The target was cytosine deaminase from Legionella: MSVPHQRYLEEAIKEARQSLAQGGIPIGAVLVYQNRIIGRGHNQRVQKGSAIFHAEMDALENAGRQQAQVYEQSILYTTLSPCAMCSGAILLYKIPYVVIGENQTFMGEESLLTSHGVKLEVLQNKECISMMRHFITQNSKLWSEDIGE

The starting design was a 92-residue minibinder: DIIDELMARLIEIILQQVQVVLNSDDNDDDAEEEFQELGLQAFNIANEIYDILEDDDDDDDDDDDEEEADLVLFFAYDVNFILQDKFREARQ

A model of the two together, with the target as the first chain:
């Protein structure tokens, strides 16, 4: 069944905008099950001092404790290509489908995900690219920190 | 026109953020929440302007409209960066 990916990516983008307004890294994510958002989040490195809560991890945490079949029937929307940590969570819970806003400013573990049968769709959304590119230019040390560099 | 109205609203929101910075004291949690909410409103308005400029139907000329639309977003991002810095200074 075809899902209107732009609509749910826009919800992830709203999370990214909120993060930026809070002074944080503008990456957002939503977890969608049966055409409902069951978790949403954004990068929390600045807001919560978190080393772990990237947008995808925050969305999964806010979805709360779910049975395996919920994850296995979910689609994850994220504004940026998922890093190694978040890709590990995607594989652990067997999330079958990830929609990515852009992979121009950062390329995550897309090859690892596809090699394990995860369907990926990269939309190359201009707002996602522009927001991250601008952020990285102004906050290069913070961004390096968030990706272990 | 609608873009002129949205630009006026964007500038008004930014001026309200400036006022929050000028009036804030240290450890004012209400000011921080108000500052962040105004920042989000500014991004939402800037993106509304962006969407209008991006949706303008110039047949095969997407360069000028995309650059103009990007400038509105960059303006909002730059203002946010500056005001975030000044807000932190005011609260020290």

The site was largely helical and drew on two stretches of the target, one running from Glu10 to Gly23 and the other from Lys126 to Asn139. It mixed nonpolar side chains, such as Leu20, Ala21 and Met131, with charged and polar ones, such as Arg17, Glu127 and His134. The binder met it with its second and third helices. All structures and outcomes described here came from computation, and none was measured in an experiment.

## Candidate 1: position 80

Arginine in place of the binder's Asn80 was predicted to bind far worse than the starting design. From the third helix, the asparagine had formed a hydrogen bond with the backbone of the target's Leu20. With arginine, the binder could not be placed reliably, so there were no new contacts to read. The long, charged side chain may have been hard to accommodate so near the target's main chain.

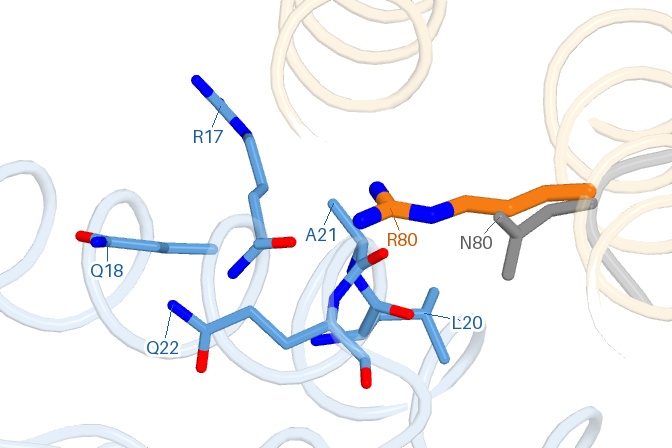
Arginine in place of Asn80, overlaid on the earlier design's pose near target Arg17, Leu20 and Ala21, with the old side chain gray, the new one orange and target residues blue. In every panel, a dashed line is a polar contact in that particular model; the discussion ignores those that don't recur across predictions.

## Candidate 2: position 44

Aspartate in place of Asn44, on the binder's second helix, left predicted affinity essentially unchanged. The asparagine had only grazed the target's Arg17, whereas aspartate formed a salt bridge with it. The binder's Leu40 also reached target Ala21, but its Asp78 and Phe81 lost hold of target Gln138. Gains and losses may have cancelled, and the starting design remained the current lead.

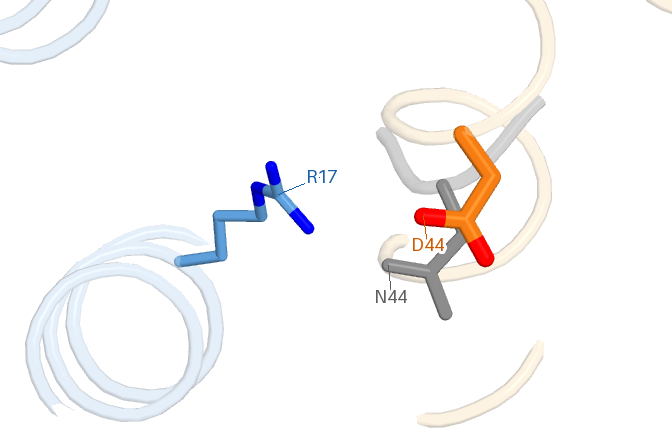
Aspartate in place of Asn44, with the target's Arg17.

## Candidate 3: position 81

Methionine in place of the binder's Phe81 was expected to reduce affinity, and was dropped. The ring, on the third helix, had rested against the target's Gln138. Methionine merely brushed target Asn139, and the hydrogen bond from binder Asp78 to Gln138 disappeared too. The flexible chain apparently offered little in exchange for the ring's contact.

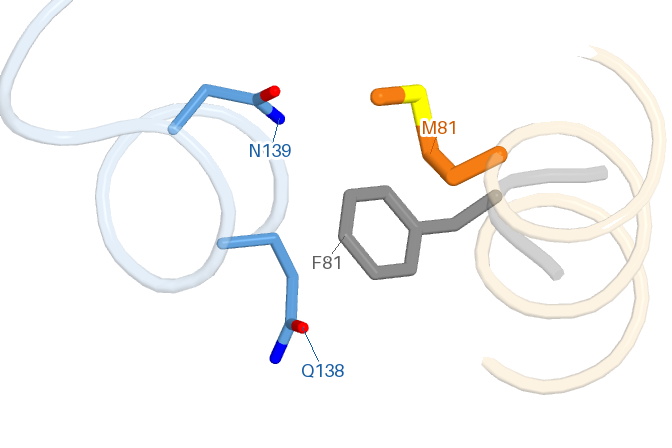
Methionine in place of Phe81, with the target's Gln138 and Asn139.

## Candidate 4: position 66

With methionine in place of the binder's Glu66, the complex was predicted to be about as stable as before. This edit to the third helix removed a salt bridge with the target's Lys126 and put no lasting contact in its stead. Exposed ion pairs often contribute little, because water solvates both partners well, and that may have applied here. The current lead kept its glutamate.

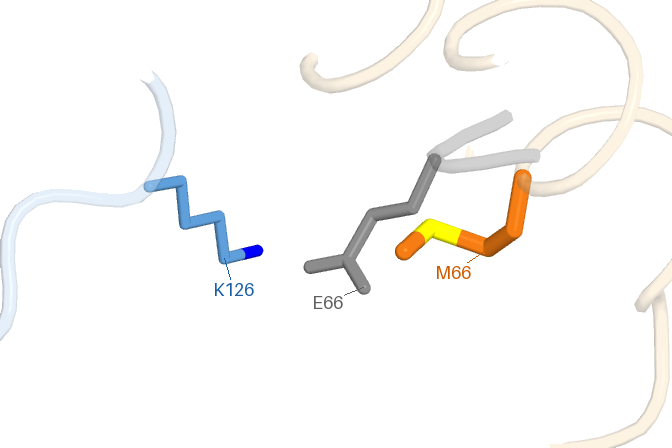
Methionine in place of Glu66, with the target's Lys126.

## Candidate 5: position 47

Glycine in place of the binder's Asn47 was predicted to bind far better, and this candidate became the current lead. The asparagine, on the second helix, had hydrogen-bonded to the target's Glu127, while glycine made only glancing contact with that residue and Arg17. Around it, binder Phe43 gained packing against target Arg17, and binder Tyr50 against target Lys126 and Glu127. The bond from binder Asn80 to the backbone of target Leu20 was lost.

Glycine usually costs a helix some stability, but it takes up the least room of any residue. Removing the side chain plausibly let the neighbours settle against the target, which would have outweighed the lost hydrogen bonds.

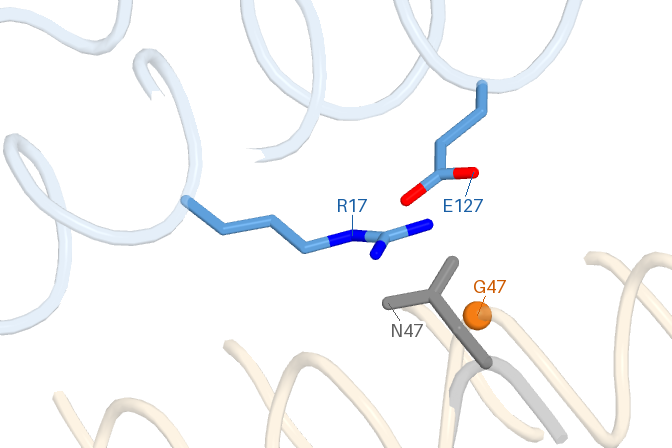
Glycine in place of Asn47, with the target's Arg17 and Glu127.

## Candidate 6: position 74

Threonine in place of the binder's Phe74 was expected to enhance affinity, and was carried forward alongside Gly47. In the glycine-bearing design, this ring on the third helix had only skimmed the target's Ser130 and His134. Threonine fitted against His134, and binder Tyr77 gained contact with Ser130, although binder Tyr50 parted from target Glu127. A smaller side chain probably allowed the helix to sit more comfortably.

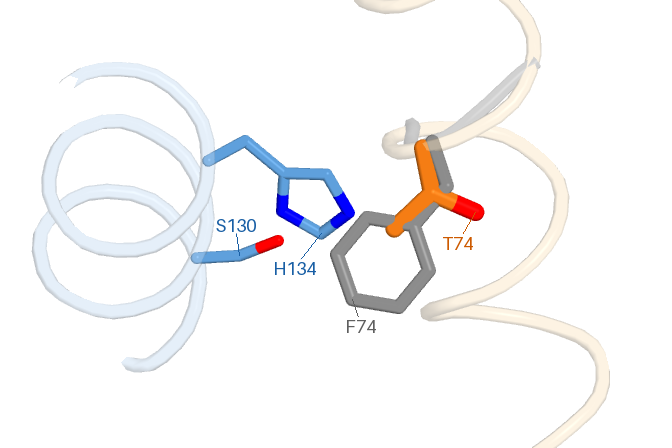
Threonine in place of Phe74, with the target's Ser130 and His134.

## Candidate 7: position 43

Arginine in place of the binder's Phe43 was predicted to destabilize the complex severely, and the current lead stood. From the second helix, the ring had covered the target's Arg17, Leu20 and Ala21. No dependable binding arrangement emerged for the variant. A likely reason was that the edit put a positive charge on a nonpolar patch, beside an arginine that would repel it.

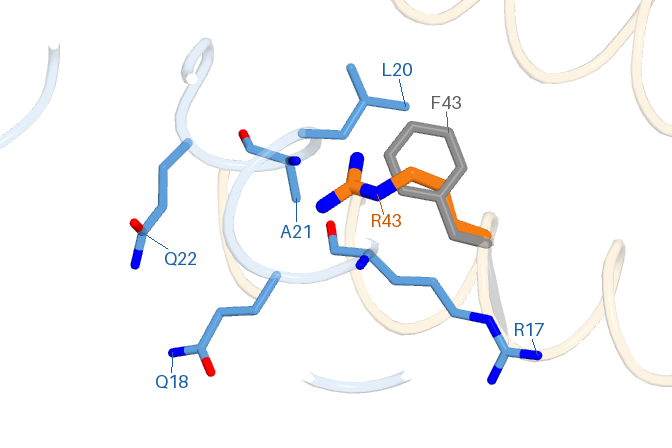
Arginine in place of Phe43, overlaid on the earlier design's pose near target Arg17, Leu20 and Ala21.

## Candidate 8: position 70

Asparagine in place of the binder's Asp70 made no appreciable difference to predicted binding and was not retained. Both residues hydrogen-bonded from the third helix to the target's Ser130. A serine hydroxyl can pair with an amide or a carboxylate, so the negative charge appeared dispensable.

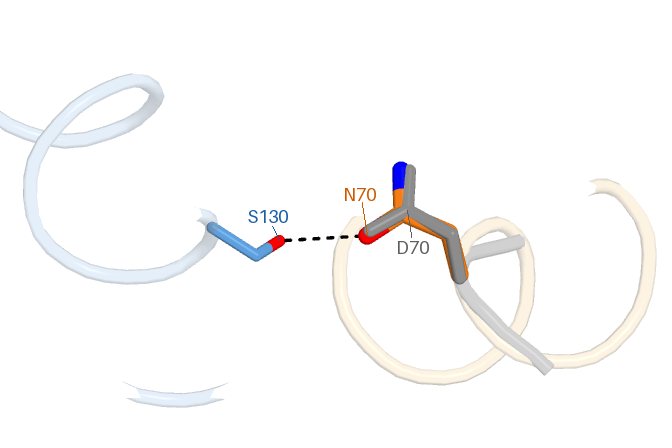
Asparagine in place of Asp70, with the target's Ser130.

## Candidate 9: position 80

Arginine in place of the binder's Asn80, now in the design carrying Gly47 and Thr74, was again predicted to bind far worse and was discarded. Here the asparagine lay only loosely against the target's Leu20. Arginine hydrogen-bonded to the backbone of Leu20 and Ala21, and binder Gln36 gained contact with Ala21. However, binder Gln84 lost its bonds to that same backbone, and binder Tyr77 left target Ser130. The bulky newcomer seemed to displace a better-suited partner.

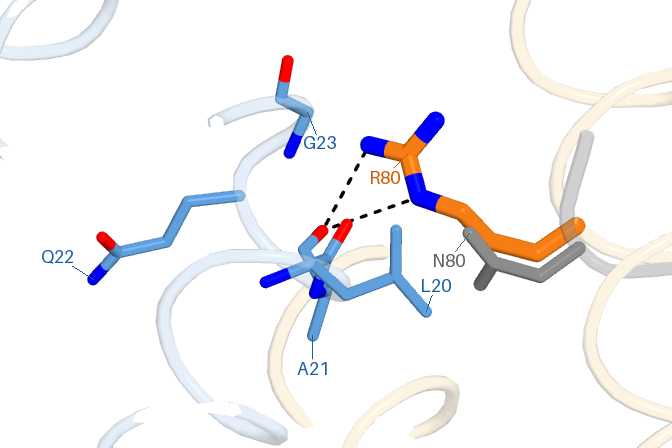
Arginine in place of Asn80, with the target's Leu20, Ala21, Gln22 and Gly23.

## Candidate 10: position 54

Predicted affinity held level with lysine in place of the binder's Glu54. This second-helix glutamate had formed a salt bridge with the target's Lys126 in the starting design, but hardly reached it in the current lead. Lysine found no persistent partner. Tolerance of a charge reversal suggested a peripheral position, and the edit was not kept.

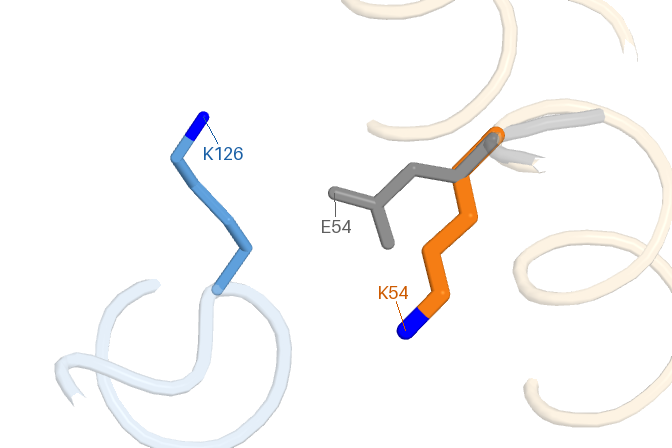
Lysine in place of Glu54, with the target's Lys126.

## Candidate 11: position 36

Histidine in place of the binder's Gln36 was expected neither to enhance nor to reduce affinity. Both side chains leaned from the second helix onto the target's Gln22, so either polar group seemed adequate. Binder Tyr77 lost its contact with target Ser130 at no evident cost. The current lead stayed unchanged.

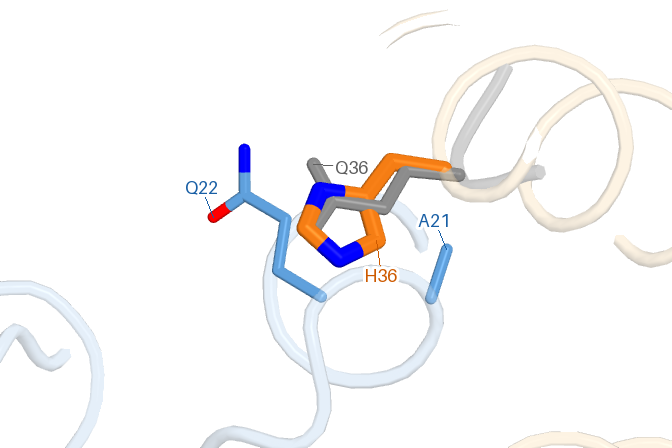
Histidine in place of Gln36, with the target's Ala21 and Gln22.

## Candidate 12: position 74

Alanine in place of the binder's Thr74 was predicted to bind about as well, so threonine stayed. Contact with the target's His134 became faint, and binder Asp70 lost its hydrogen bond to target Ser130. Since alanine still sufficed, the earlier gain at this position probably owed more to removing phenylalanine's bulk than to threonine's hydroxyl or packing.

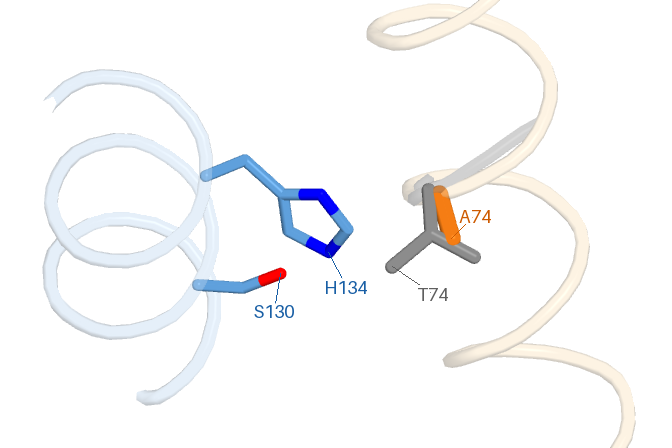
Alanine in place of Thr74, with the target's Ser130 and His134.

## Candidate 13: position 40

Threonine in place of the binder's Leu40 had little effect on the predicted stability of the complex and was set aside. Leucine, on the second helix, had lain against the target's Arg17 and Gln18, and the shorter threonine kept only Gln18. A large hydrophobic side chain did not seem necessary against these polar neighbours.

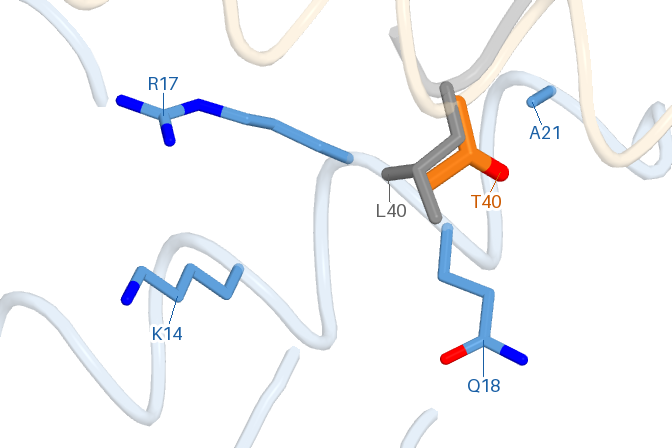
Threonine in place of Leu40, with the target's Lys14, Arg17, Gln18 and Ala21.

## Candidate 14: position 43

Isoleucine in place of the binder's Phe43 was predicted to bind worse, so phenylalanine remained. Isoleucine met the same target residues, Arg17, Leu20 and Ala21, while a hydrogen bond to the Leu20 backbone passed from binder Gln84 to binder Asn80. These contacts did not clearly explain the decline. Taken with the arginine result, it suggested that nonpolar character helped here and that a broad, flat ring fitted best.

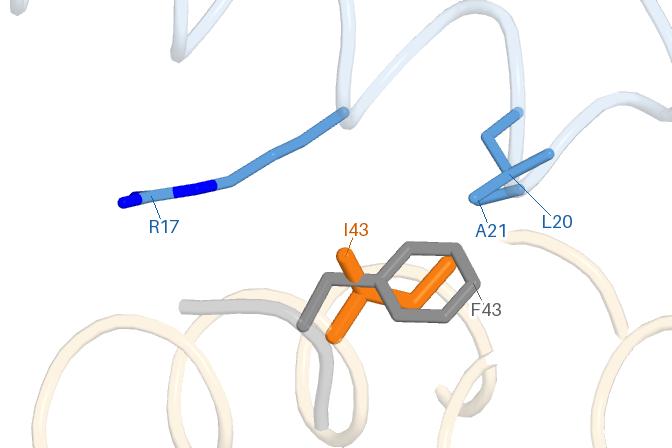
Isoleucine in place of Phe43, with the target's Arg17, Leu20 and Ala21.

## Candidate 15: position 81

Aspartate in place of the binder's Phe81 left expected affinity much where it had been, and was not adopted. Packing against the target's Gln138 gave way to a hydrogen bond with target His134, and binder Asp78 lost its bond to Gln138. Methionine had incurred the same losses in the starting design without finding a firm partner. Aspartate's new bond may therefore have compensated, although the two edits were made in different backgrounds.

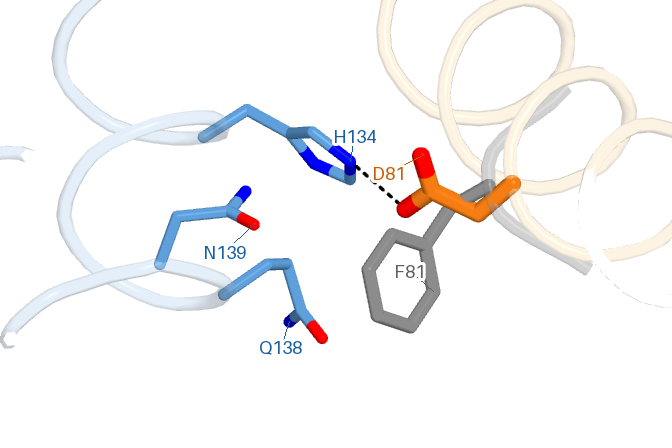
Aspartate in place of Phe81, with the target's His134, Gln138 and Asn139.

## Candidate 16: position 54

Glutamine in place of the binder's Glu54 produced no real shift in predicted binding, and the current lead was retained. The marginal contact with the target's Lys126 vanished, and a backbone hydrogen bond appeared between binder Asp78 and target His134. Negative, positive and neutral side chains had now all performed alike here, as would be expected of a position facing mostly solvent.

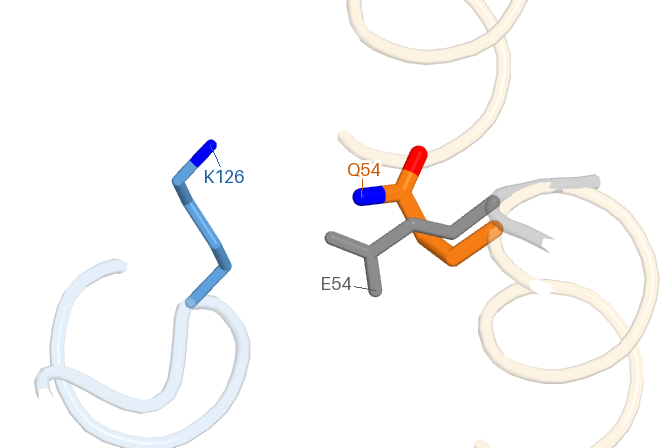
Glutamine in place of Glu54, with the target's Lys126.

## Candidate 17: position 84

Histidine in place of the binder's Gln84 was predicted to destabilize the complex and was rejected. The glutamine, on the third helix, had hydrogen-bonded to the backbone of the target's Leu20 and Ala21. Histidine only brushed target Gln22 and Gly23, while binder Tyr77 and Asp78 lost their contacts with target Ser130 and Gln138, respectively. The stiffer ring probably could not match the reach and geometry of glutamine's amide.

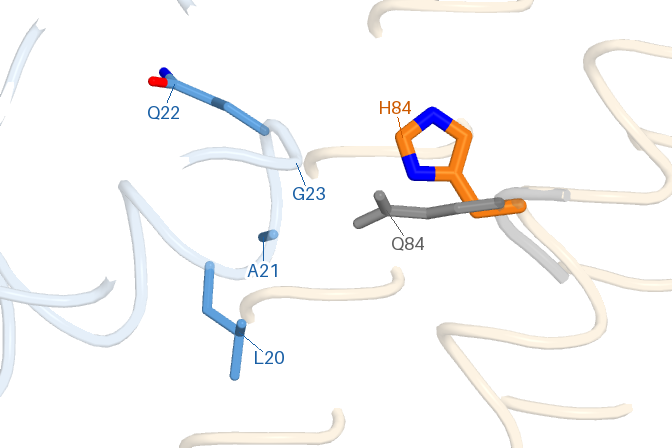
Histidine in place of Gln84, with the target's Leu20, Ala21, Gln22 and Gly23.

## The final design

The best design overall was candidate 6, with glycine in place of Asn47 and threonine in place of Phe74. It was predicted to bind far better than the starting design, and its interface was modelled with confidence.

Its sequence was: DIIDELMARLIEIILQQVQVVLNSDDNDDDAEEEFQELGLQAFNIAGEIYDILEDDDDDDDDDDDEEEADLVLTFAYDVNFILQDKFREARQ

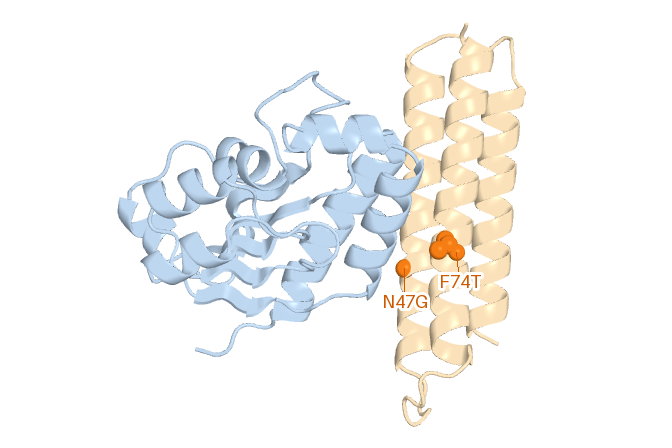
The whole final complex, with the target pale blue, the binder pale orange and the side chains that differ from the start as orange spheres.

## What this target wanted

The predictions favored an aromatic ring at binder position 43, over the target's Arg17, Leu20 and Ala21, and glutamine at 84, bonding to the backbone of Leu20 and Ala21. Binder Tyr77 spanned target Leu20, Ser130, Met131 and His134 and looked central, though it was never edited. They also favored leaving room, with glycine at binder position 47 and a small residue, threonine or alanine, at 74. Position 81 seemed to need a definite partner, either phenylalanine against target Gln138 or aspartate bonded to target His134.

Binder positions 36, 40, 44, 54, 66 and 70 tolerated the edits tried, and adding or removing a salt bridge there made little predicted difference. The choices to avoid, according to the predictions, were arginine at 43 or 80 above all, then isoleucine at 43, phenylalanine at 74, methionine at 81, histidine at 84 and a return to asparagine at 47.